A nanobody against a PadR family regulator

Our target is a PadR family transcriptional regulator from Bacillota, possibly just one domain of it: MSYSDSPMTEAMYYILLALMNPNHGYQLMALIDQVSKGRIKMGPGTLYGVLTRLQKDELIVIVNDDGRRKTYAITEDGKAALKTEYKRLKDMIKDGSLLEERQ

Our starting binder is this nanobody: EVQLVESGGGLVQPGGSLRLSCAASGVDFSSYTVGWFRQAPGKGREFVATHSRIGGGGRTNYADSVKGRFTISRDNAGNSVYLQMNSLRAEDTAVYYCLFLKVDERAFMLLSSYWGQGTQVTVSS

Computed backbone of the complex, before any changes:
Amino acid sequence: MSYSDSPMTEAMYYILLALMNPNHGYQLMALIDQVSKGRIKMGPGTLYGVLTRLQKDELIVIVNDDGRRKTYAITEDGKAALKTEYKRLKDMIKDGSLLEERQ
Amino acid sequence: EVQLVESGGGLVQPGGSLRLSCAASGVDFSSYTVGWFRQAPGKGREFVATHSRIGGGGRTNYADSVKGRFTISRDNAGNSVYLQMNSLRAEDTAVYYCLFLKVDERAFMLLSSYWGQGTQVTVSS
């Protein structure tokens, strides 16, 4: 199986962006909905599944847990992963510039 | 000081309808994304609906479990947001919370968020 199938998912990308500042899990759904203008539809199951995966991969960390809510924040490894994916997307847009040709 | 007050909860039979209200004071209502979340006994708080303000469209978004049955709306004159709940089911039983959310989209950052105290909705046969 090829590792070329390992780009960051949209859900991972938006969750990492939203956690550039520490935030609660359920507020992430509303924040991501607003910033993405509804393009990213994320239910609680998807949200918490991705959070669990990102935490396991050490791309995010829990910075506070008061028994009612967990506060998450991006790690330095998470920032690096996010910047790498951002550059990959930027290069793809540049390579597709013929689509912006004026007529 | 910002205050959000939910109302309109109550007991309703399956298949019935209920309209929740959330009145806001102390806030520039037009600058906020508004929404509804709910929390059933023994469960975490879950997303129900949002009505986006930023981006000029006032777009709405719904959890799959409520699409086609619930409608979020805003009353600009009355600084209020509503959730019209139709075809109610036992699984809709929960405390419903309204949310006001202001975002710096360029920084992808929550500037402020406010939650109401909640209103109980019980769907019982």
């Amino acid at each position: 199986m090829s590792y070329s199938d390992s780009p960051m998912t949209e859900a991972m990308y938006y969750i990492l962006l939203a956690l550039m500042n520490p935030n609660h899990g359920y507020q992430l759904m509303a924040l991501i909905d607003q910033v993405s203008k509804g393009r990213i539809k994320m239910g609680p199951g998807t949200l918490y599944g991705v959070l669990t995966r990102l935490q396991k991969d050490e791309l995010i960390v829990i910075v506070n847990d008061d028994g009612r809510r967990k506060t998450y924040a991006i790690t330095e490894d998470g920032k690096a992963a996010l910047k790498t994916e951002y550059k990959r997307l930027k290069d793809m847009i540049k390579d597709g510039s013929l689509l912006e040709e004026r007529q | 000081e910002v205050q959000l007050v939910e109302s309109g909860g109550g007991l309703v039979q399956p298949g019935g309808s209920l309209r929740l209200s959330c009145a806001a004071s102390g806030v520039d209502f037009s600058s906020y994304t508004v929404g509804w979340f709910r929390q059933a006994p023994g469960k975490g708080r879950e997303f129900v609906a949002t009505h986006s303000r930023i981006g000029g469209g006032g777009r709405t978004n719904y959890a799959d479990s409520v699409k086609g049955r619930f409608t979020i709306s805003r009353d600009n004159a009355g600084n209020s947001v509503y959730l019209q709940m139709n075809s109610l089911r036992a699984e809709d039983t929960a405390v419903y919370y309204c949310l006001f959310l202001k975002v710096d989209e360029r920084a992808f950052m929550l500037l402020s968020s406010y939650w109401g105290q909640g209103t109980q909705v019980t769907v019982s046969s």

We number each chain sequentially, without an antibody numbering scheme. Every structure and binding outcome here is computed, not measured.

The site is mostly helical. The binder's CDR3 lays Phe108 into a hydrophobic patch of the target, with Leu101, Val103 and Met109 making further contacts and Glu105 pairing with target Lys37. CDR1 and CDR2 hydrogen-bond to target Gln34 and Asp33, while framework residues cover target Tyr26 and Met29. We compare each candidate with the working design, the best so far.

1. As for phenylalanine 108 to tyrosine, the binder ends up with worse predicted binding. Phe108 rests against target Tyr14, Leu17, Ala18, Leu31, Ile32 and Val35, and the variant has no reliable pose. Burying a hydroxyl among such nonpolar neighbours is probably costly.

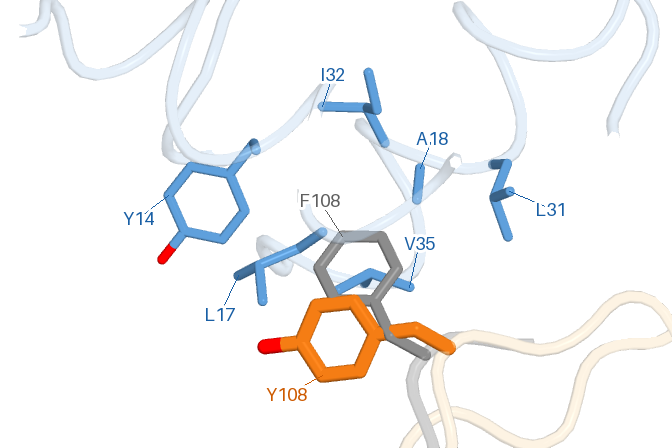
Phenylalanine 108 to tyrosine, with the old side chain gray, the new one orange, and target residues including Tyr14, Leu17 and Leu31 blue. Only one of the repeated predictions is pictured each time, with dashes for its possible hydrogen bonds; some don't hold up in repeat predictions, and the text doesn't count them.

2. Changing threonine 50 to phenylalanine and valine 103 to arginine compromises predicted affinity. Thr50 hydrogen-bonds to target Asp33, which phenylalanine's ring cannot do, and Val103 lies against target Leu31 and Gln34, where a charge may be unwelcome. The placement becomes uncertain, and we cannot apportion blame.

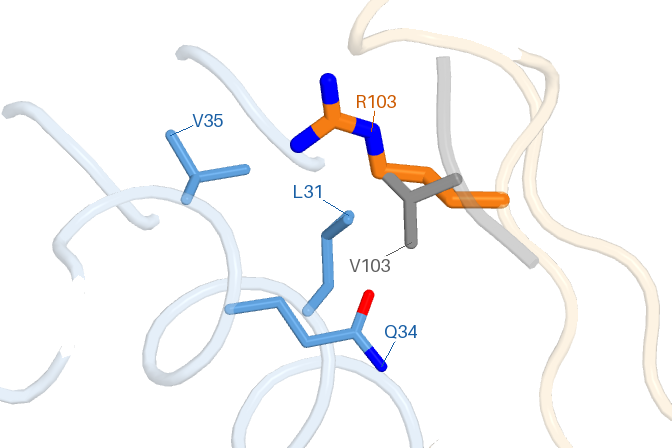
Valine 103 to arginine, with target Leu31, Gln34 and Val35.

3. Assuming the binder acquires leucine 101 to valine, the complex is expected to be less stable. Leu101 touches target Ala30. Valine is shorter and branches nearer the backbone, so it may fit differently, though there is no dependable pose to check.

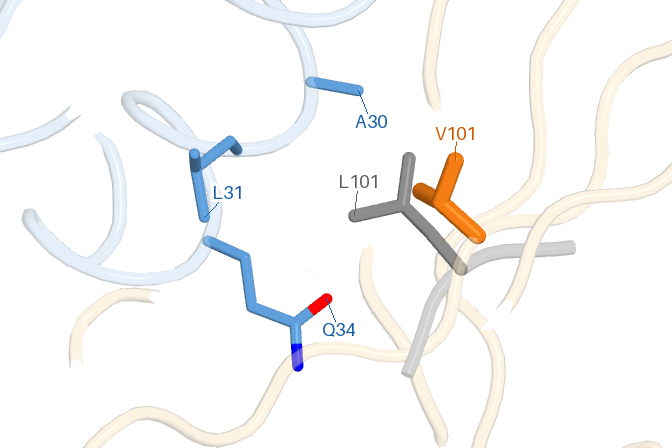
Leucine 101 to valine, with target Ala30, Leu31 and Gln34.

4. If phenylalanine 108 to proline is introduced, the predicted verdict is impairment. The binder no longer docks convincingly. Proline offers the hydrophobic patch little reach and constrains the CDR3 backbone, and either could matter.

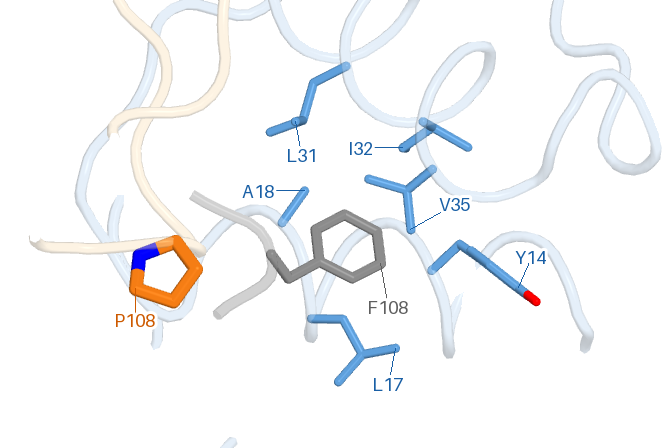
Phenylalanine 108 to proline, laid onto the earlier pose, with target Tyr14, Leu17 and Leu31.

5. With serine 52 to threonine and phenylalanine 108 to leucine, the binder ends up binding worse in the prediction. Ser52 has no steady target contact, whereas Phe108 fills the patch. That makes leucine the likelier culprit, but the substitutions come together and the new pose is unresolved.

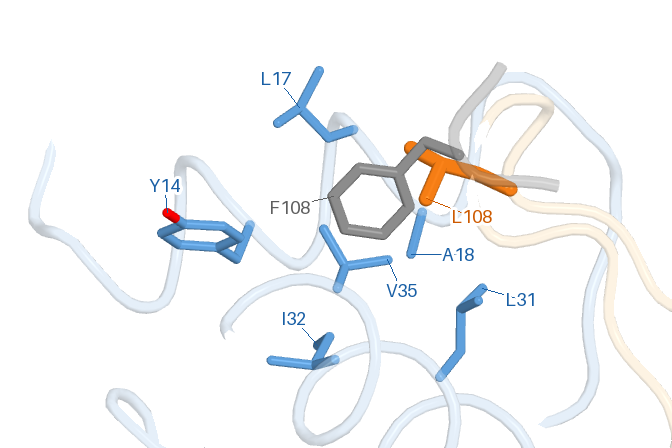
Phenylalanine 108 to leucine, with target Leu17, Leu31 and Val35.

6. The glycine 55 to aspartate substitution spares predicted affinity. Neither residue at this CDR2 position keeps hold of the target, so the new charge presumably faces solvent. We still have the starting sequence as our working design.

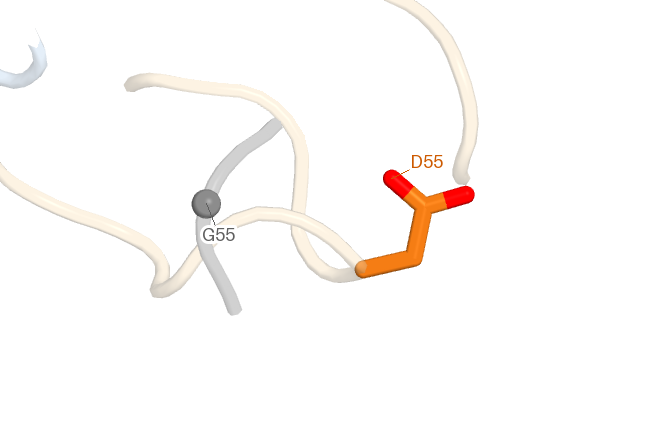
Glycine 55 to aspartate, with the old binder laid onto the new pose and no target residue near enough to draw.

7. Assuming the binder acquires leucine 101 to arginine, the modelled complex is less stable. A long, charged side chain replaces a nonpolar contact with target Ala30, and no trustworthy pose emerges. Both size and charge may suit this spot poorly.

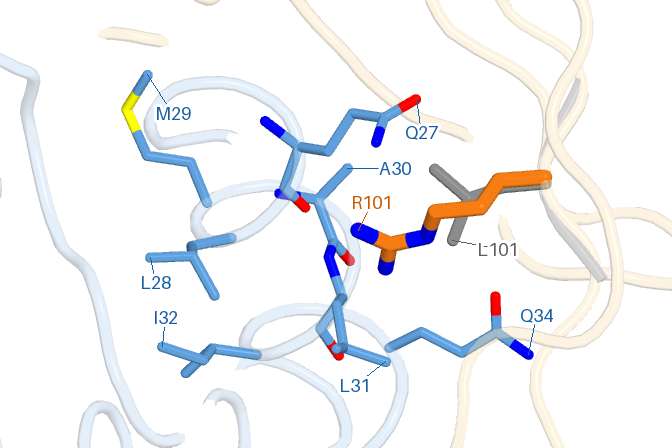
Leucine 101 to arginine, laid onto the earlier pose, with target Gln27, Ala30 and Gln34.

8. If valine 103 to isoleucine is introduced, the predicted verdict is improvement. Isoleucine meets the same target residues, Leu31 and Gln34, and its extra carbon plausibly fills the space better. The gain comes even though binder Arg45 loses target Tyr26 and binder Leu101 loosens from target Ala30. Ile103 joins the working design.

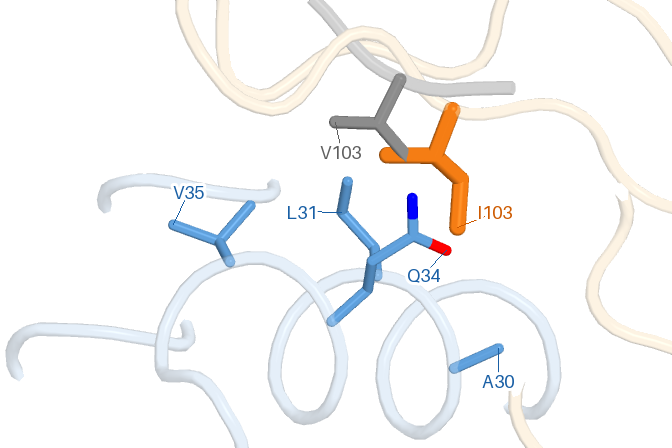
Valine 103 to isoleucine, with target Ala30, Leu31, Gln34 and Val35.

9. As for leucine 99 to glutamate with glutamate 105 to phenylalanine, predicted binding ends up far worse. Leu99 has no steady target contact, but Glu105 now hydrogen-bonds to target Gln34, leans on Val35 and forms a salt bridge with Lys37. Phenylalanine can supply neither polar bond, although the new charge at 99 may also contribute. The pose is left undetermined.

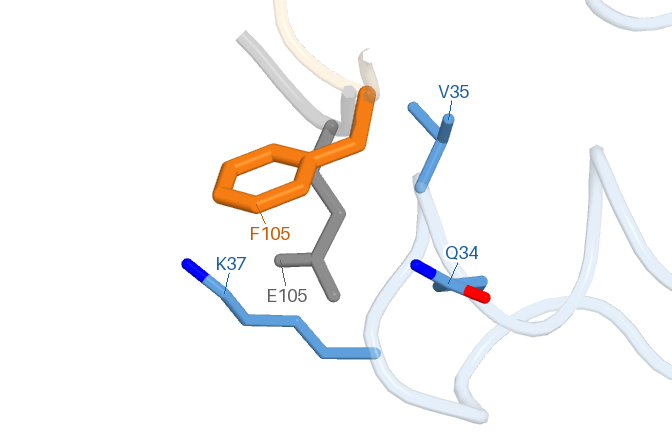
Glutamate 105 to phenylalanine, with target Gln34, Val35 and Lys37.

10. Changing leucine 101 to isoleucine and glutamate 105 to isoleucine severely compromises predicted affinity. Again the acid that pairs with target Lys37 is gone, and we get no credible pose. Leu101 only grazes target Gln27 and Ala30, but it has already proved sensitive, so either substitution could be responsible.

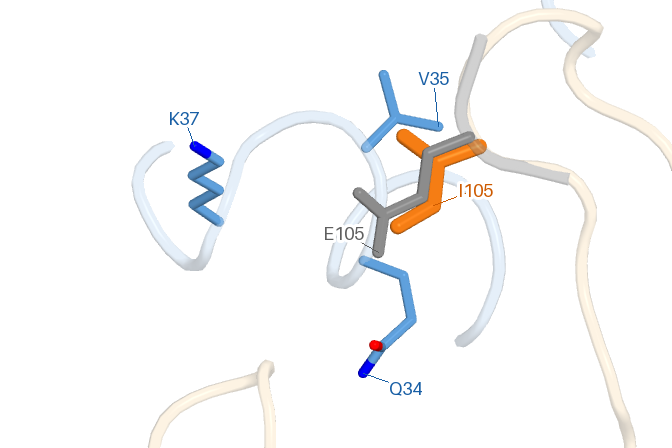
Glutamate 105 to isoleucine, with target Gln34, Val35 and Lys37.

11. Assuming the binder acquires threonine 33 to valine, the complex should, by computation, be about as stable as before. A hydrogen bond to target Gln34 becomes a nonpolar contact from a side chain of similar shape, so the hydroxyl appears dispensable. We keep Thr33.

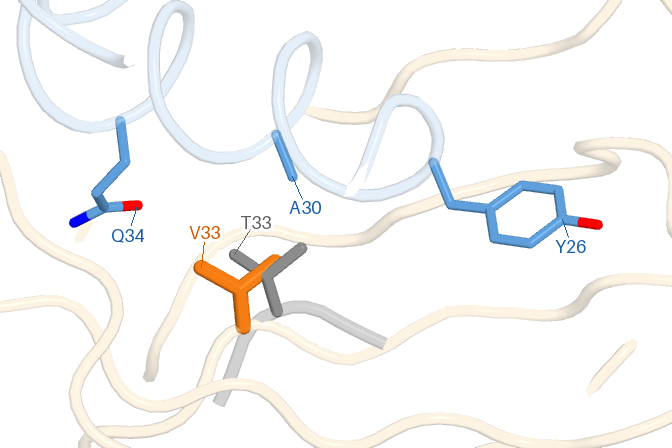
Threonine 33 to valine, with target Tyr26, Ala30 and Gln34.

12. If phenylalanine 108 to leucine is introduced alone, the predicted verdict is severe impairment. The ring's contacts across the patch give way to an uncertain placement. Leucine is hydrophobic too, so we infer that hydrophobicity alone is not enough here.

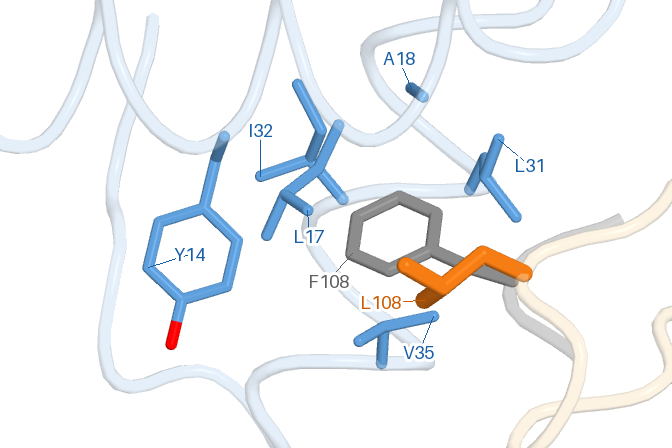
Phenylalanine 108 to leucine, with target Tyr14, Leu17, Leu31 and Ile32.

13. As for tyrosine 32 to phenylalanine, predicted binding ends up about the same. Neither ring at this CDR1 position makes lasting contact with the target, which fits the lost hydroxyl mattering little. Tyr32 stays.

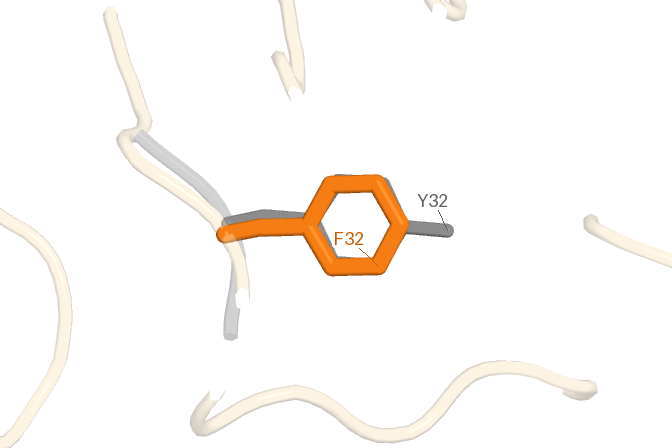
Tyrosine 32 to phenylalanine, with no target residue near enough to draw.

14. Changing glycine 35 to phenylalanine and phenylalanine 108 to isoleucine compromises predicted affinity. Gly35 has no steady target contact, but a ring in its place could crowd the binder's own structure, while isoleucine gives the patch a smaller partner. Lacking a firm pose, we cannot separate these effects.

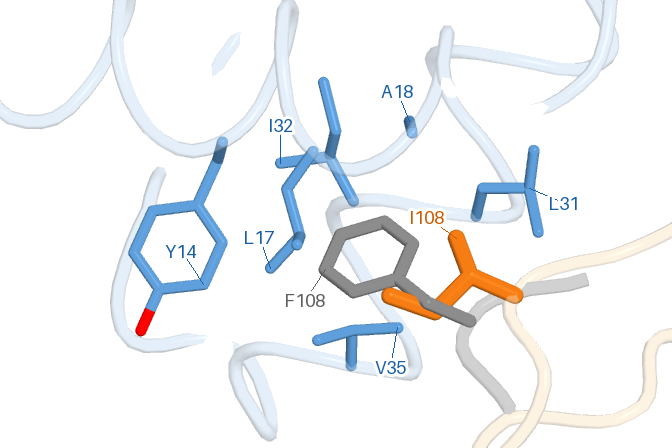
Phenylalanine 108 to isoleucine, with target Leu17, Ala18, Leu31 and Val35.

15. Assuming the binder acquires leucine 101 to tyrosine, the predicted complex is much less stable. Leucine just brushes target Gln27 and Ala30, and the variant finds no settled position. Such light contacts do not explain the loss; perhaps leucine's particular shape supports CDR3.

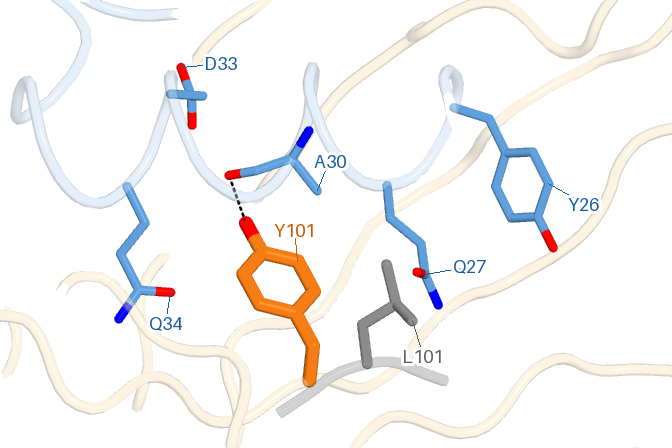
Leucine 101 to tyrosine, with target Tyr26, Gln27, Ala30 and Gln34.

16. If phenylalanine 108 to isoleucine and leucine 110 to valine are introduced, the predicted verdict is improvement. Ile108 holds target Leu17, Ala18 and Val35 but gives up Tyr14, Leu31 and Ile32, while Val110 touches target Gln27 as leucine did. These contacts do not explain the gain. Two smaller, beta-branched residues may seat the loop better, but neither is tested alone, and Ile108 fared worse alongside Phe35. We carry both forward.

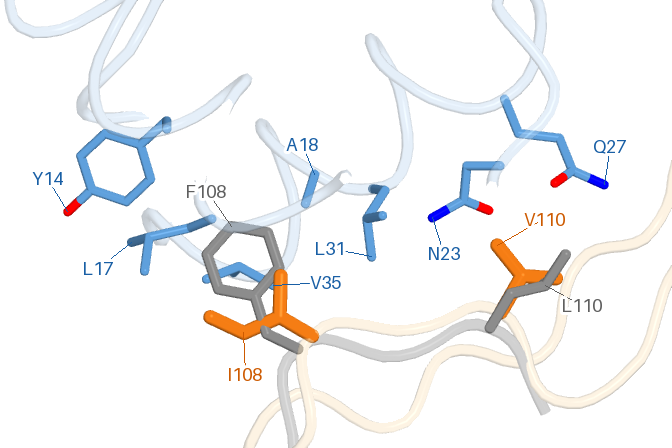
Phenylalanine 108 to isoleucine and leucine 110 to valine, with target Leu17, Ala18, Gln27 and Val35.

17. As for methionine 109 to glutamine, the binder ends up with better predicted binding. Methionine rests on target Asn21, whereas glutamine only skims Asn21 and Leu31. No new bond accounts for this, though a polar side chain may suit the edge of the site. Gln109 enters the working design.

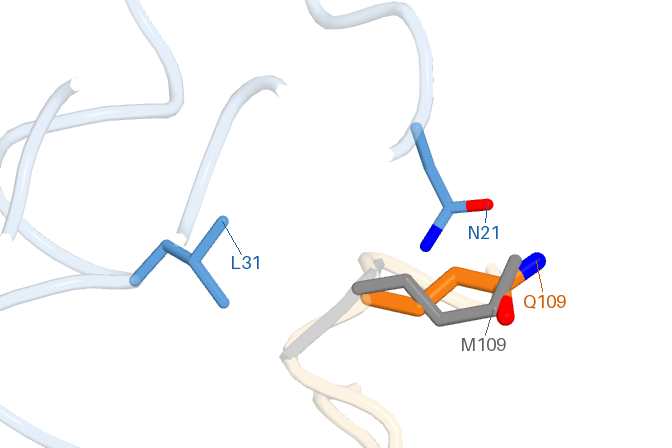
Methionine 109 to glutamine, with target Asn21 and Leu31.

18. The leucine 101 to glutamate substitution badly compromises predicted affinity. Leu101 lies against target Gln27. Glutamate instead touches target Gly43 and hydrogen-bonds to Gly45 and Thr46, but in a different pose. These bonds therefore add nothing to the earlier interface, which presumably cannot accommodate the substitution.

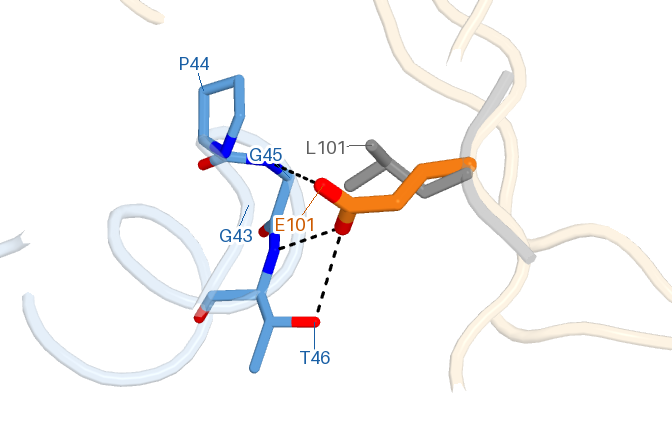
Leucine 101 to glutamate, with the old binder laid onto the new pose, and target Gly43, Pro44, Gly45 and Thr46.

The best design overall is candidate 17, carrying Ile103, Ile108, Gln109 and Val110. Its predicted binding is far better than the start's, with moderate confidence in the interface.

Here is its sequence: EVQLVESGGGLVQPGGSLRLSCAASGVDFSSYTVGWFRQAPGKGREFVATHSRIGGGGRTNYADSVKGRFTISRDNAGNSVYLQMNSLRAEDTAVYYCLFLKIDERAIQVLSSYWGQGTQVTVSS

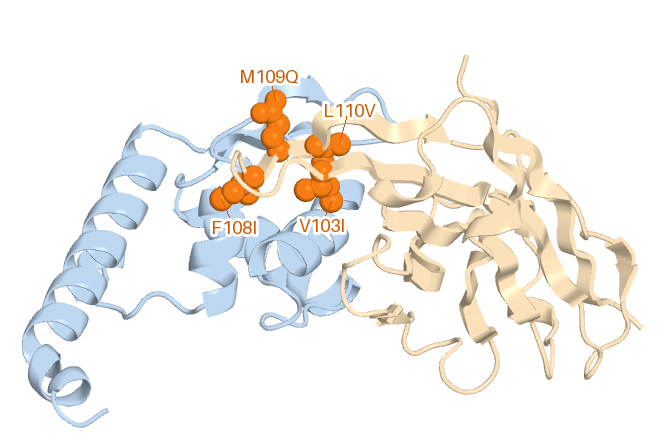
The final complex, with the target pale blue, the binder pale orange, and side chains that differ from the start as orange spheres.

So what does this target want? The predictions favor a CDR3 with closely fitted nonpolar side chains: isoleucine at 103 against target Leu31 and Gln34, leucine at 101 by target Gln27, and isoleucine at 108, paired with Val110, against target Leu17, Ala18, Leu31 and Val35. They favor glutamine over methionine at 109. They also support keeping Glu105 for target Gln34 and Lys37, although it is only ever replaced alongside another substitution.

Around this core, binder Phe37, Leu99 and Trp115 cover target Tyr26, Phe47 meets target Met29 and Pro44, Arg59 pairs with target Asp33, and Ser113 hydrogen-bonds to target Gln27. Binder positions 32, 33 and 55 accept the substitutions tried without predicted gain. The predictions argue against tyrosine, proline or leucine at 108, and against every replacement tried for Leu101, however modest its contacts look.